Substitutions in a minibinder against a bacterial DUF4166 domain-containing protein

A phenylalanine in a loop near the end of the chain marked the binding site on this target, a bacterial DUF4166 domain-containing protein. Tryptophans and leucines extended the hydrophobic surface, which a 75-residue minibinder covered with its first helix and the end of its third. All structures and outcomes here were computed, and none was checked by experiment.

Target sequence: MPGKLESLRKMLSEGRVGFAADEVMSGTHQFLAGAGPEGEFPLEFRVTWGARHLGRWLNPFGGEFMTNFLHGRITAGGLVEDVACQGALELRYFTTASIRYRFEFTDNEGTRYRYLGEKVNIRPWNLHRSHTTCYGTITNLDTGQDISRSIVYFRLSRLPGFLASFRLA

Starting binder: NIFQIVMLILVLVAIEMAKIVTEESPENRDEAKELEKEAIDLFVRVGEGKESEKDLIEELFSHARRAISLTFRKN

Predicted complex (target, then binder):
């Protein structure tokens, strides 16, 4: 029976207000020569990201500055289908002014991979025509070899769902 | 622009706080609804990117103070 208001009062009293949101990025990837089949394949990740402690998140001298937890599911055609992933999303406010996704996932045979992507904000936020482009690389962590290059987008059609998913955490 | 993104996140936090008070504090509902409307307006203005960063930050702080005060007020 403790309501959301009592929970909010507790968060505020403890200085532990946080947030979470659900985001979908989708597009394609291509394997580098010799790393997989030729052609373009779908790439999509559906993730939850956020921060547990806004005070730490806003502190430029702490180790958590603008660094968000991230976990969810990824499909990379020709490689994995709907597998778990976990890692971080970084808002690189003072350095490159970019958003960086860094997460890991494992295929059915136990091979570990890392996705590392960076949103290139060549287009300002613009709600009526926006999609935000993220250029990424998937690396096989067991061998150290980069295996594919990717481009994924945040589609404007998903903006209402993103906003509706936003919540205190 | 990263400033806009960070500000939009913070304003979304403010909107969620106002919604909670609106839903669960009947005696403060009218004031909480007004704070919610103000936060939504701030969200749009941050997204438009036409106002100074300092002015938007000051308005967010003023709004946050009022929202926190309302969260603990009465009963």

Each round altered the best design so far, initially the starting binder, and only improvements were carried forward.

Round 1 made T71Q, which was predicted to bind far worse than the starting binder. Binder Thr71, in the third helix, had rested against target Leu8 and Leu12 and made a backbone hydrogen bond to Arg9. With glutamine the complex could not be modelled reliably, perhaps because a longer polar side chain fitted poorly beside the leucines.

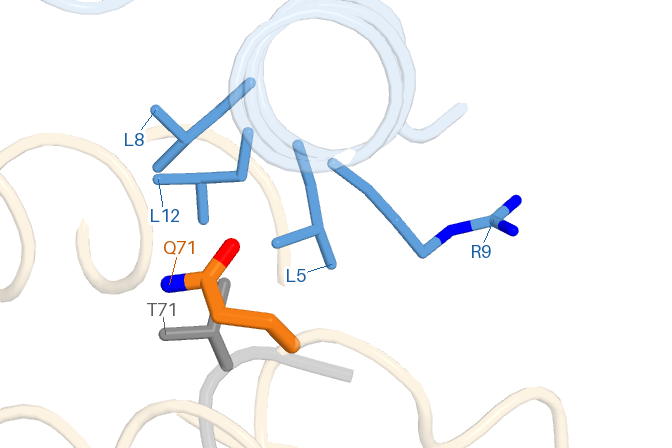
T71Q near target Leu8, Arg9 and Leu12, with the old side chain gray, the new one orange and target residues blue. The close-ups each come from a single predicted structure, whose polar contacts are dashed; the discussion ignores those that don't recur across predictions.

In round 2, incorporating N1S+I40K raised predicted affinity. Binder Asn1 had only grazed target Asn121, and Ser1 made no lasting contact, nor did either residue at position 40 in the second helix. The contacts did not explain the gain, and neither substitution could be credited alone. Both were carried forward.

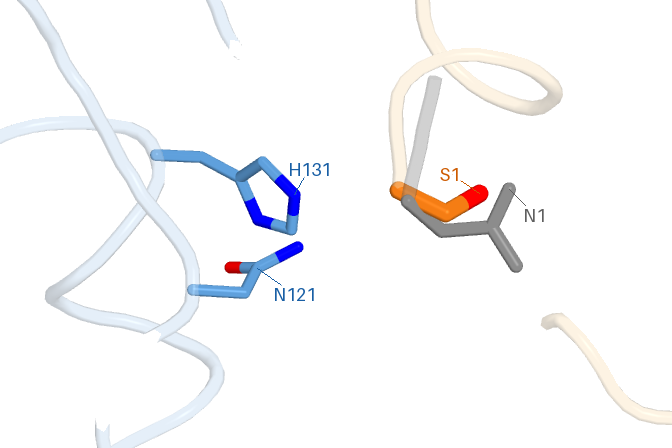
N1S with target Asn121 and His131.

The round 3 binder carried E24Q+F72W and fell far below the best design so far in predicted binding. Binder Glu24, in the first helix, had hydrogen-bonded to the backbone of target Lys4 and Leu5, while Gln24 touched both without those bonds. In the third helix, Trp72 kept Phe72's contact with target Arg9 but exchanged Leu12 for Ser13. Either loss could have been responsible.

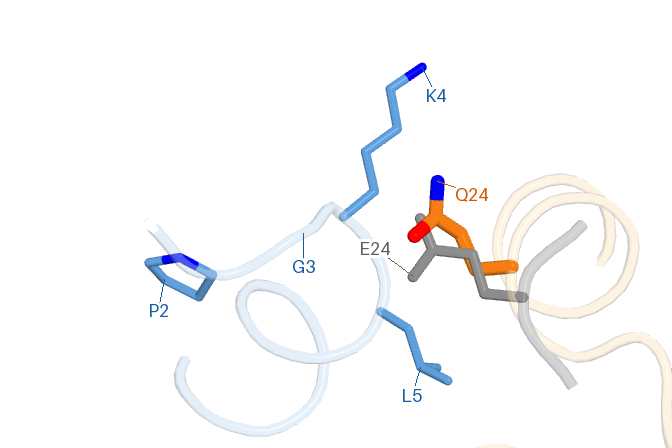
E24Q with target Gly3, Lys4 and Leu5.

Round 4 turned to T71E, which greatly hurt modelled binding. Glutamate kept threonine's contacts with target Leu8, Arg9 and Leu12, but binder Ile68 lost its hold on Leu12. Together with T71Q, this suggested that a long polar side chain, charged or neutral, was a poor match for this patch.

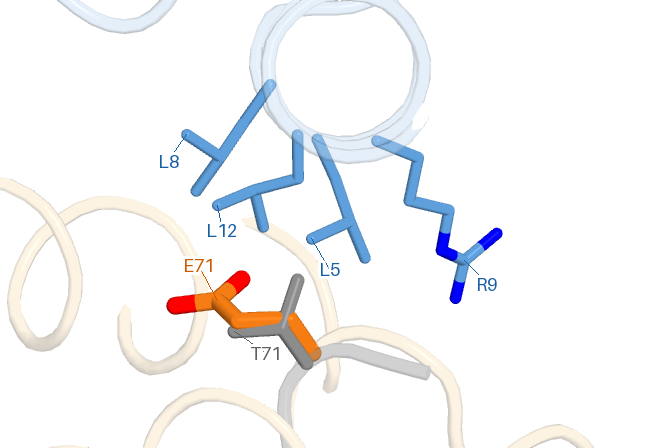
T71E with target Leu8, Arg9 and Leu12.

Relative to the best design so far, F72V in round 5 was predicted to bind far worse. Binder Phe72 had lain against target Arg9 and Leu12, which the shorter valine scarcely reached. A new backbone hydrogen bond from binder Arg73 to target Arg9 apparently could not replace the surface the ring had covered.

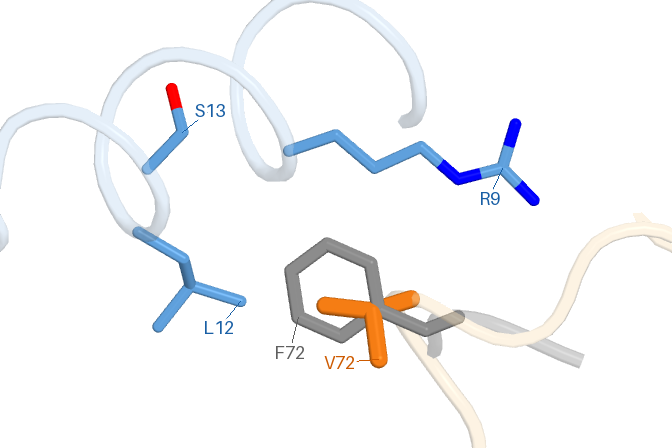
F72V with target Arg9, Leu12 and Ser13.

Incorporating A14V in round 6 boosted predicted affinity, and it was kept. Neither alanine nor valine at this first-helix position made steady contact with the target, although binder Thr71 now also nestled against target Arg9. The larger side chain may have adjusted how the binder's helices sat together.

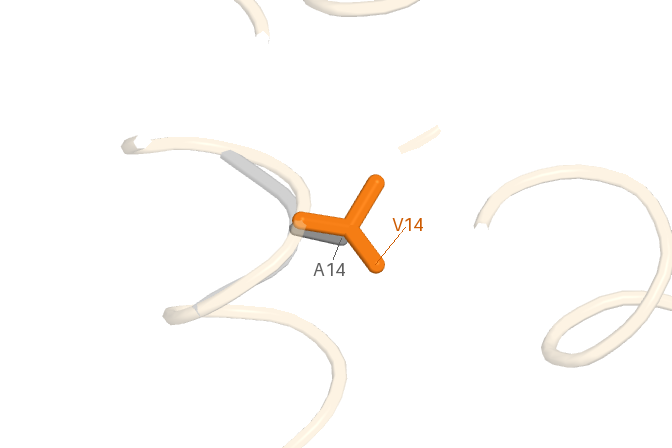
A14V, with no target residue near enough to be drawn.

Carrying L12Y, the round 7 binder was computed to underperform the best design so far by a wide margin. Binder Leu12, in the first helix, had touched target Leu163 and Phe166. Tyrosine traded Leu163 for Arg167 and hydrogen-bonded to the Phe166 backbone, while binder Val13 and Glu16 both lost Phe166. The added bond seemed a poor return for disturbing the fit around that ring.

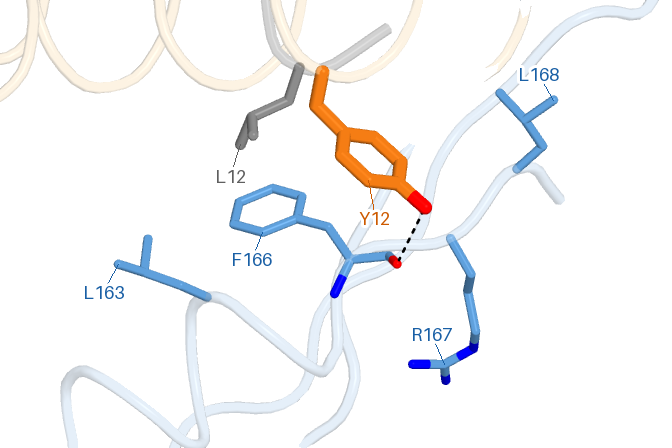
L12Y with target Leu163, Phe166 and Arg167.

Round 8 concerned E16A+I20A, which severely weakened predicted binding. Along the binder's first helix, Glu16 had leaned on target Phe166 and Leu168, and Ile20 on target Lys4, Leu5 and Leu8. The double alanine variant gave no dependable bound structure. Lost side-chain surface was a plausible cause, though the two effects could not be separated.

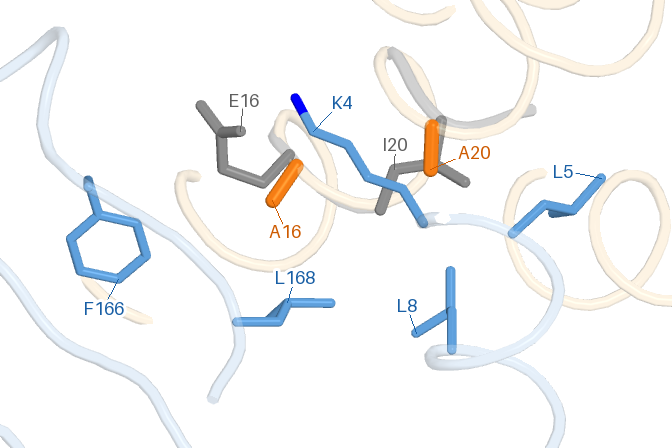
E16A+I20A with target Lys4, Leu5, Leu8, Phe166 and Leu168.

In round 9, L12I was expected to bind much worse than the best design so far. Isoleucine still reached target Phe166 but lost Leu163, and binder Val13 and Glu16 again parted from Phe166. Since an isomer of leucine caused the same losses as tyrosine, this position probably depended on leucine's shape as well as its hydrophobicity.

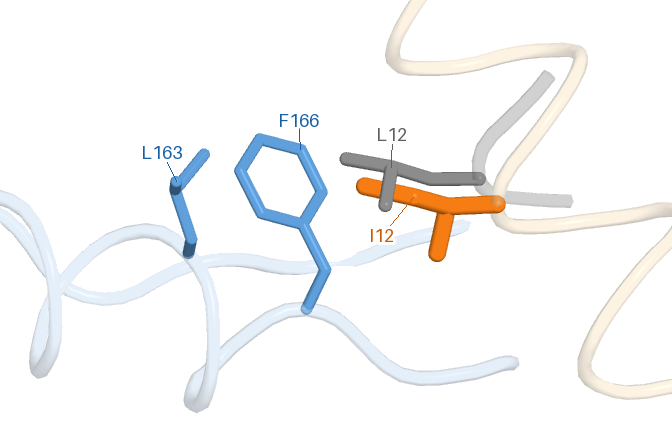
L12I with target Leu163 and Phe166.

Introducing I9K in round 10 sharply reduced predicted affinity. Binder Ile9, in the first helix, had sat among target Phe19, Trp49, Trp57 and Phe166, and the lysine variant could not be placed with confidence. Burying a charge in this aromatic pocket would likely cost more in lost hydration than the rings could repay.

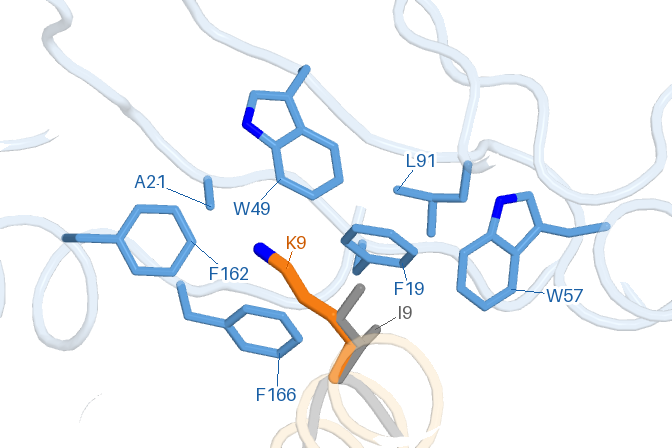
I9K laid onto the earlier design's pose, with target Phe19, Trp49, Trp57 and Phe166.

The round 11 binder, with V13Y+R73E, trailed the best design so far by a long way in the predictions. Binder Val13 had fitted against target Leu54, Phe166 and Leu168, whereas Arg73, in the binder's tail, had only brushed target Arg9. No trustworthy complex emerged. Tyrosine may have been too bulky, but the charge reversal could also have contributed.

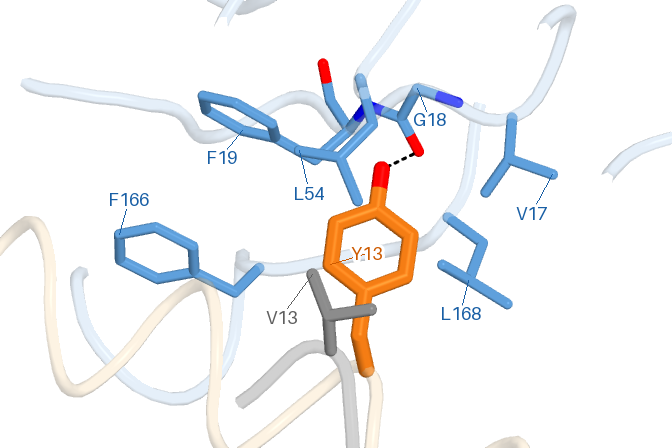
V13Y with target Phe19, Leu54, Phe166 and Leu168.

Round 12 took up Q4V, which left predicted binding about the same and was not kept. Glutamine and valine both met target Pro124 from near the start of the binder's first helix, so this contact appeared to accept either a polar or a nonpolar side chain.

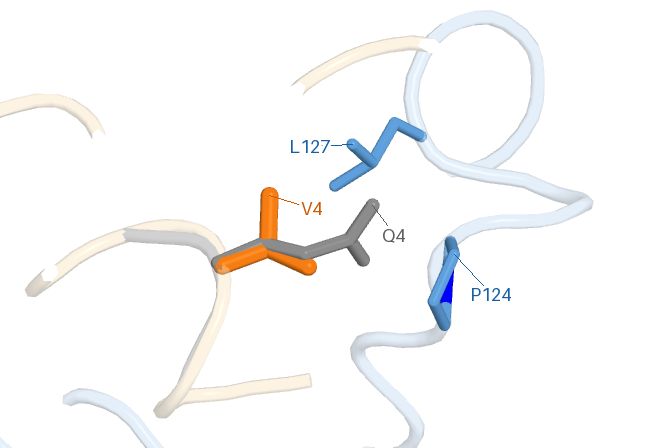
Q4V with target Pro124 and Leu127.

Compared with the best design so far, L8Q in round 13 was predicted to bind better, and it was carried forward. Binder Leu8, in the first helix, had made no consistent target contact. Glutamine lay against target Pro124 and Trp125 and hydrogen-bonded to the Trp125 backbone. Binder Ile5 also gained contact with Pro124, and binder Ile9 with Trp125. The amide probably helped secure this target loop through a bond that leucine's side chain could not form.

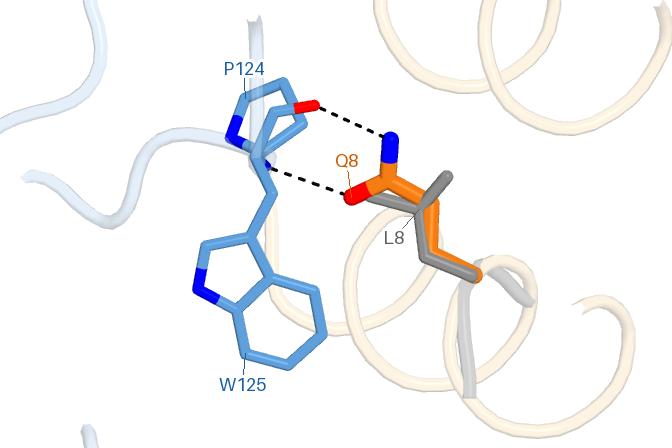
L8Q with target Pro124 and Trp125.

Incorporating K33E+E58K in round 14 did not appreciably alter predicted affinity, and the pair was dropped. These binder positions, in the second and third helices, had no stable target contacts before or after, which may explain why the paired charge reversals were tolerated.

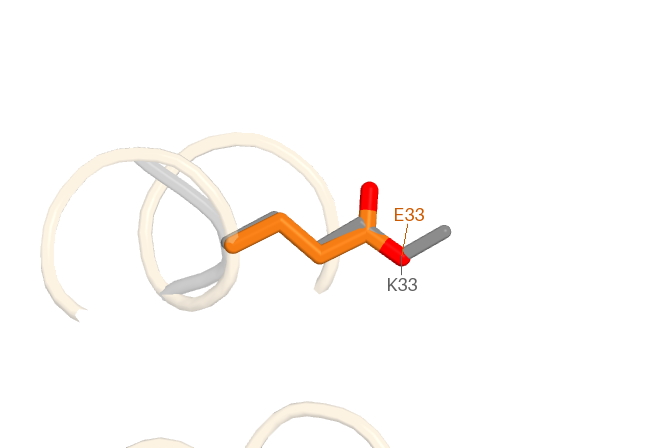
K33E, with no target residue within drawing distance.

With E24D, the round 15 binder roughly matched the best design so far in computed binding, so Glu24 stayed. Aspartate made less contact with target Gly3 and Lys4 but preserved the hydrogen bonds to the Lys4 and Leu5 backbone. Those residues begin a target helix, where exposed backbone amides suit a carboxylate, so the acidic group may have mattered more than its reach.

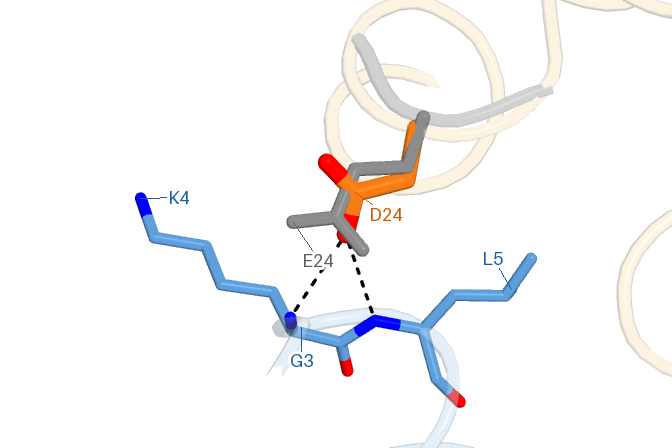
E24D with target Gly3, Lys4 and Leu5.

Round 16 examined V6R, which badly hurt predicted binding. Binder Val6, in the first helix, had rested on target Trp57 and Met66. Arginine kept both and added Leu58, but binder Ile2 lost target Ser98 and binder Ile5 lost target Pro124. A long charged side chain on this nonpolar surface may have nudged the start of the helix out of place.

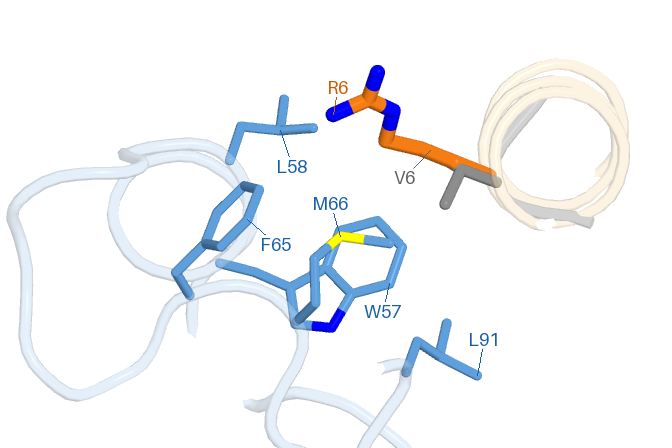
V6R with target Trp57, Leu58 and Met66.

The best design overall came from round 13. It carried N1S+L8Q+A14V+I40K, had a confidently modelled interface, and was predicted to bind far better than the starting binder.

Final binder: SIFQIVMQILVLVVIEMAKIVTEESPENRDEAKELEKEAKDLFVRVGEGKESEKDLIEELFSHARRAISLTFRKN

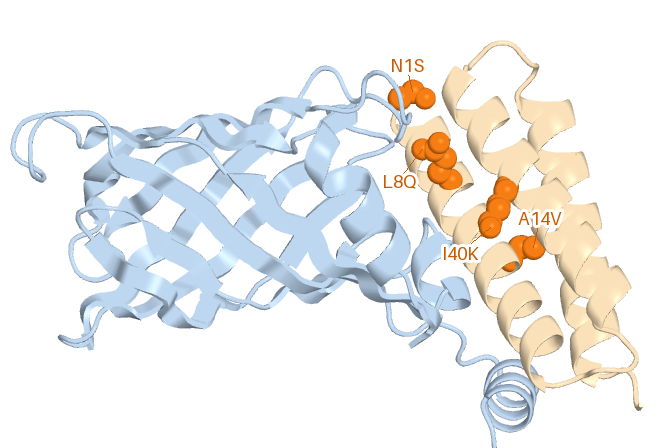
The final complex, with the target pale blue, the binder pale orange and side chains that differ from the start as orange spheres.

Against this target, the predictions favored a first helix with closely fitted aliphatic side chains: binder Val6 on target Trp57 and Met66, binder Ile9 in the aromatic pocket, and binder Leu12 on target Leu163 and Phe166. Binder Val13, Glu16 and Ile20 continued that face, though they were changed only in paired substitutions. In the third helix, compact Thr71 and aromatic Phe72 were preferred against the target helix bearing Leu8, Arg9 and Leu12.

Polar groups were favored where they could reach target backbone, with glutamine at binder position 8 for Trp125 and either acidic residue at position 24 for Lys4 and Leu5. Binder Val14 and the Ser1 and Lys40 pair also helped predicted binding, for less clear reasons. The predictions argued against long positive side chains at binder positions 6 and 9, tyrosine or isoleucine at 12, long polar residues at 71 and a small residue such as valine at 72.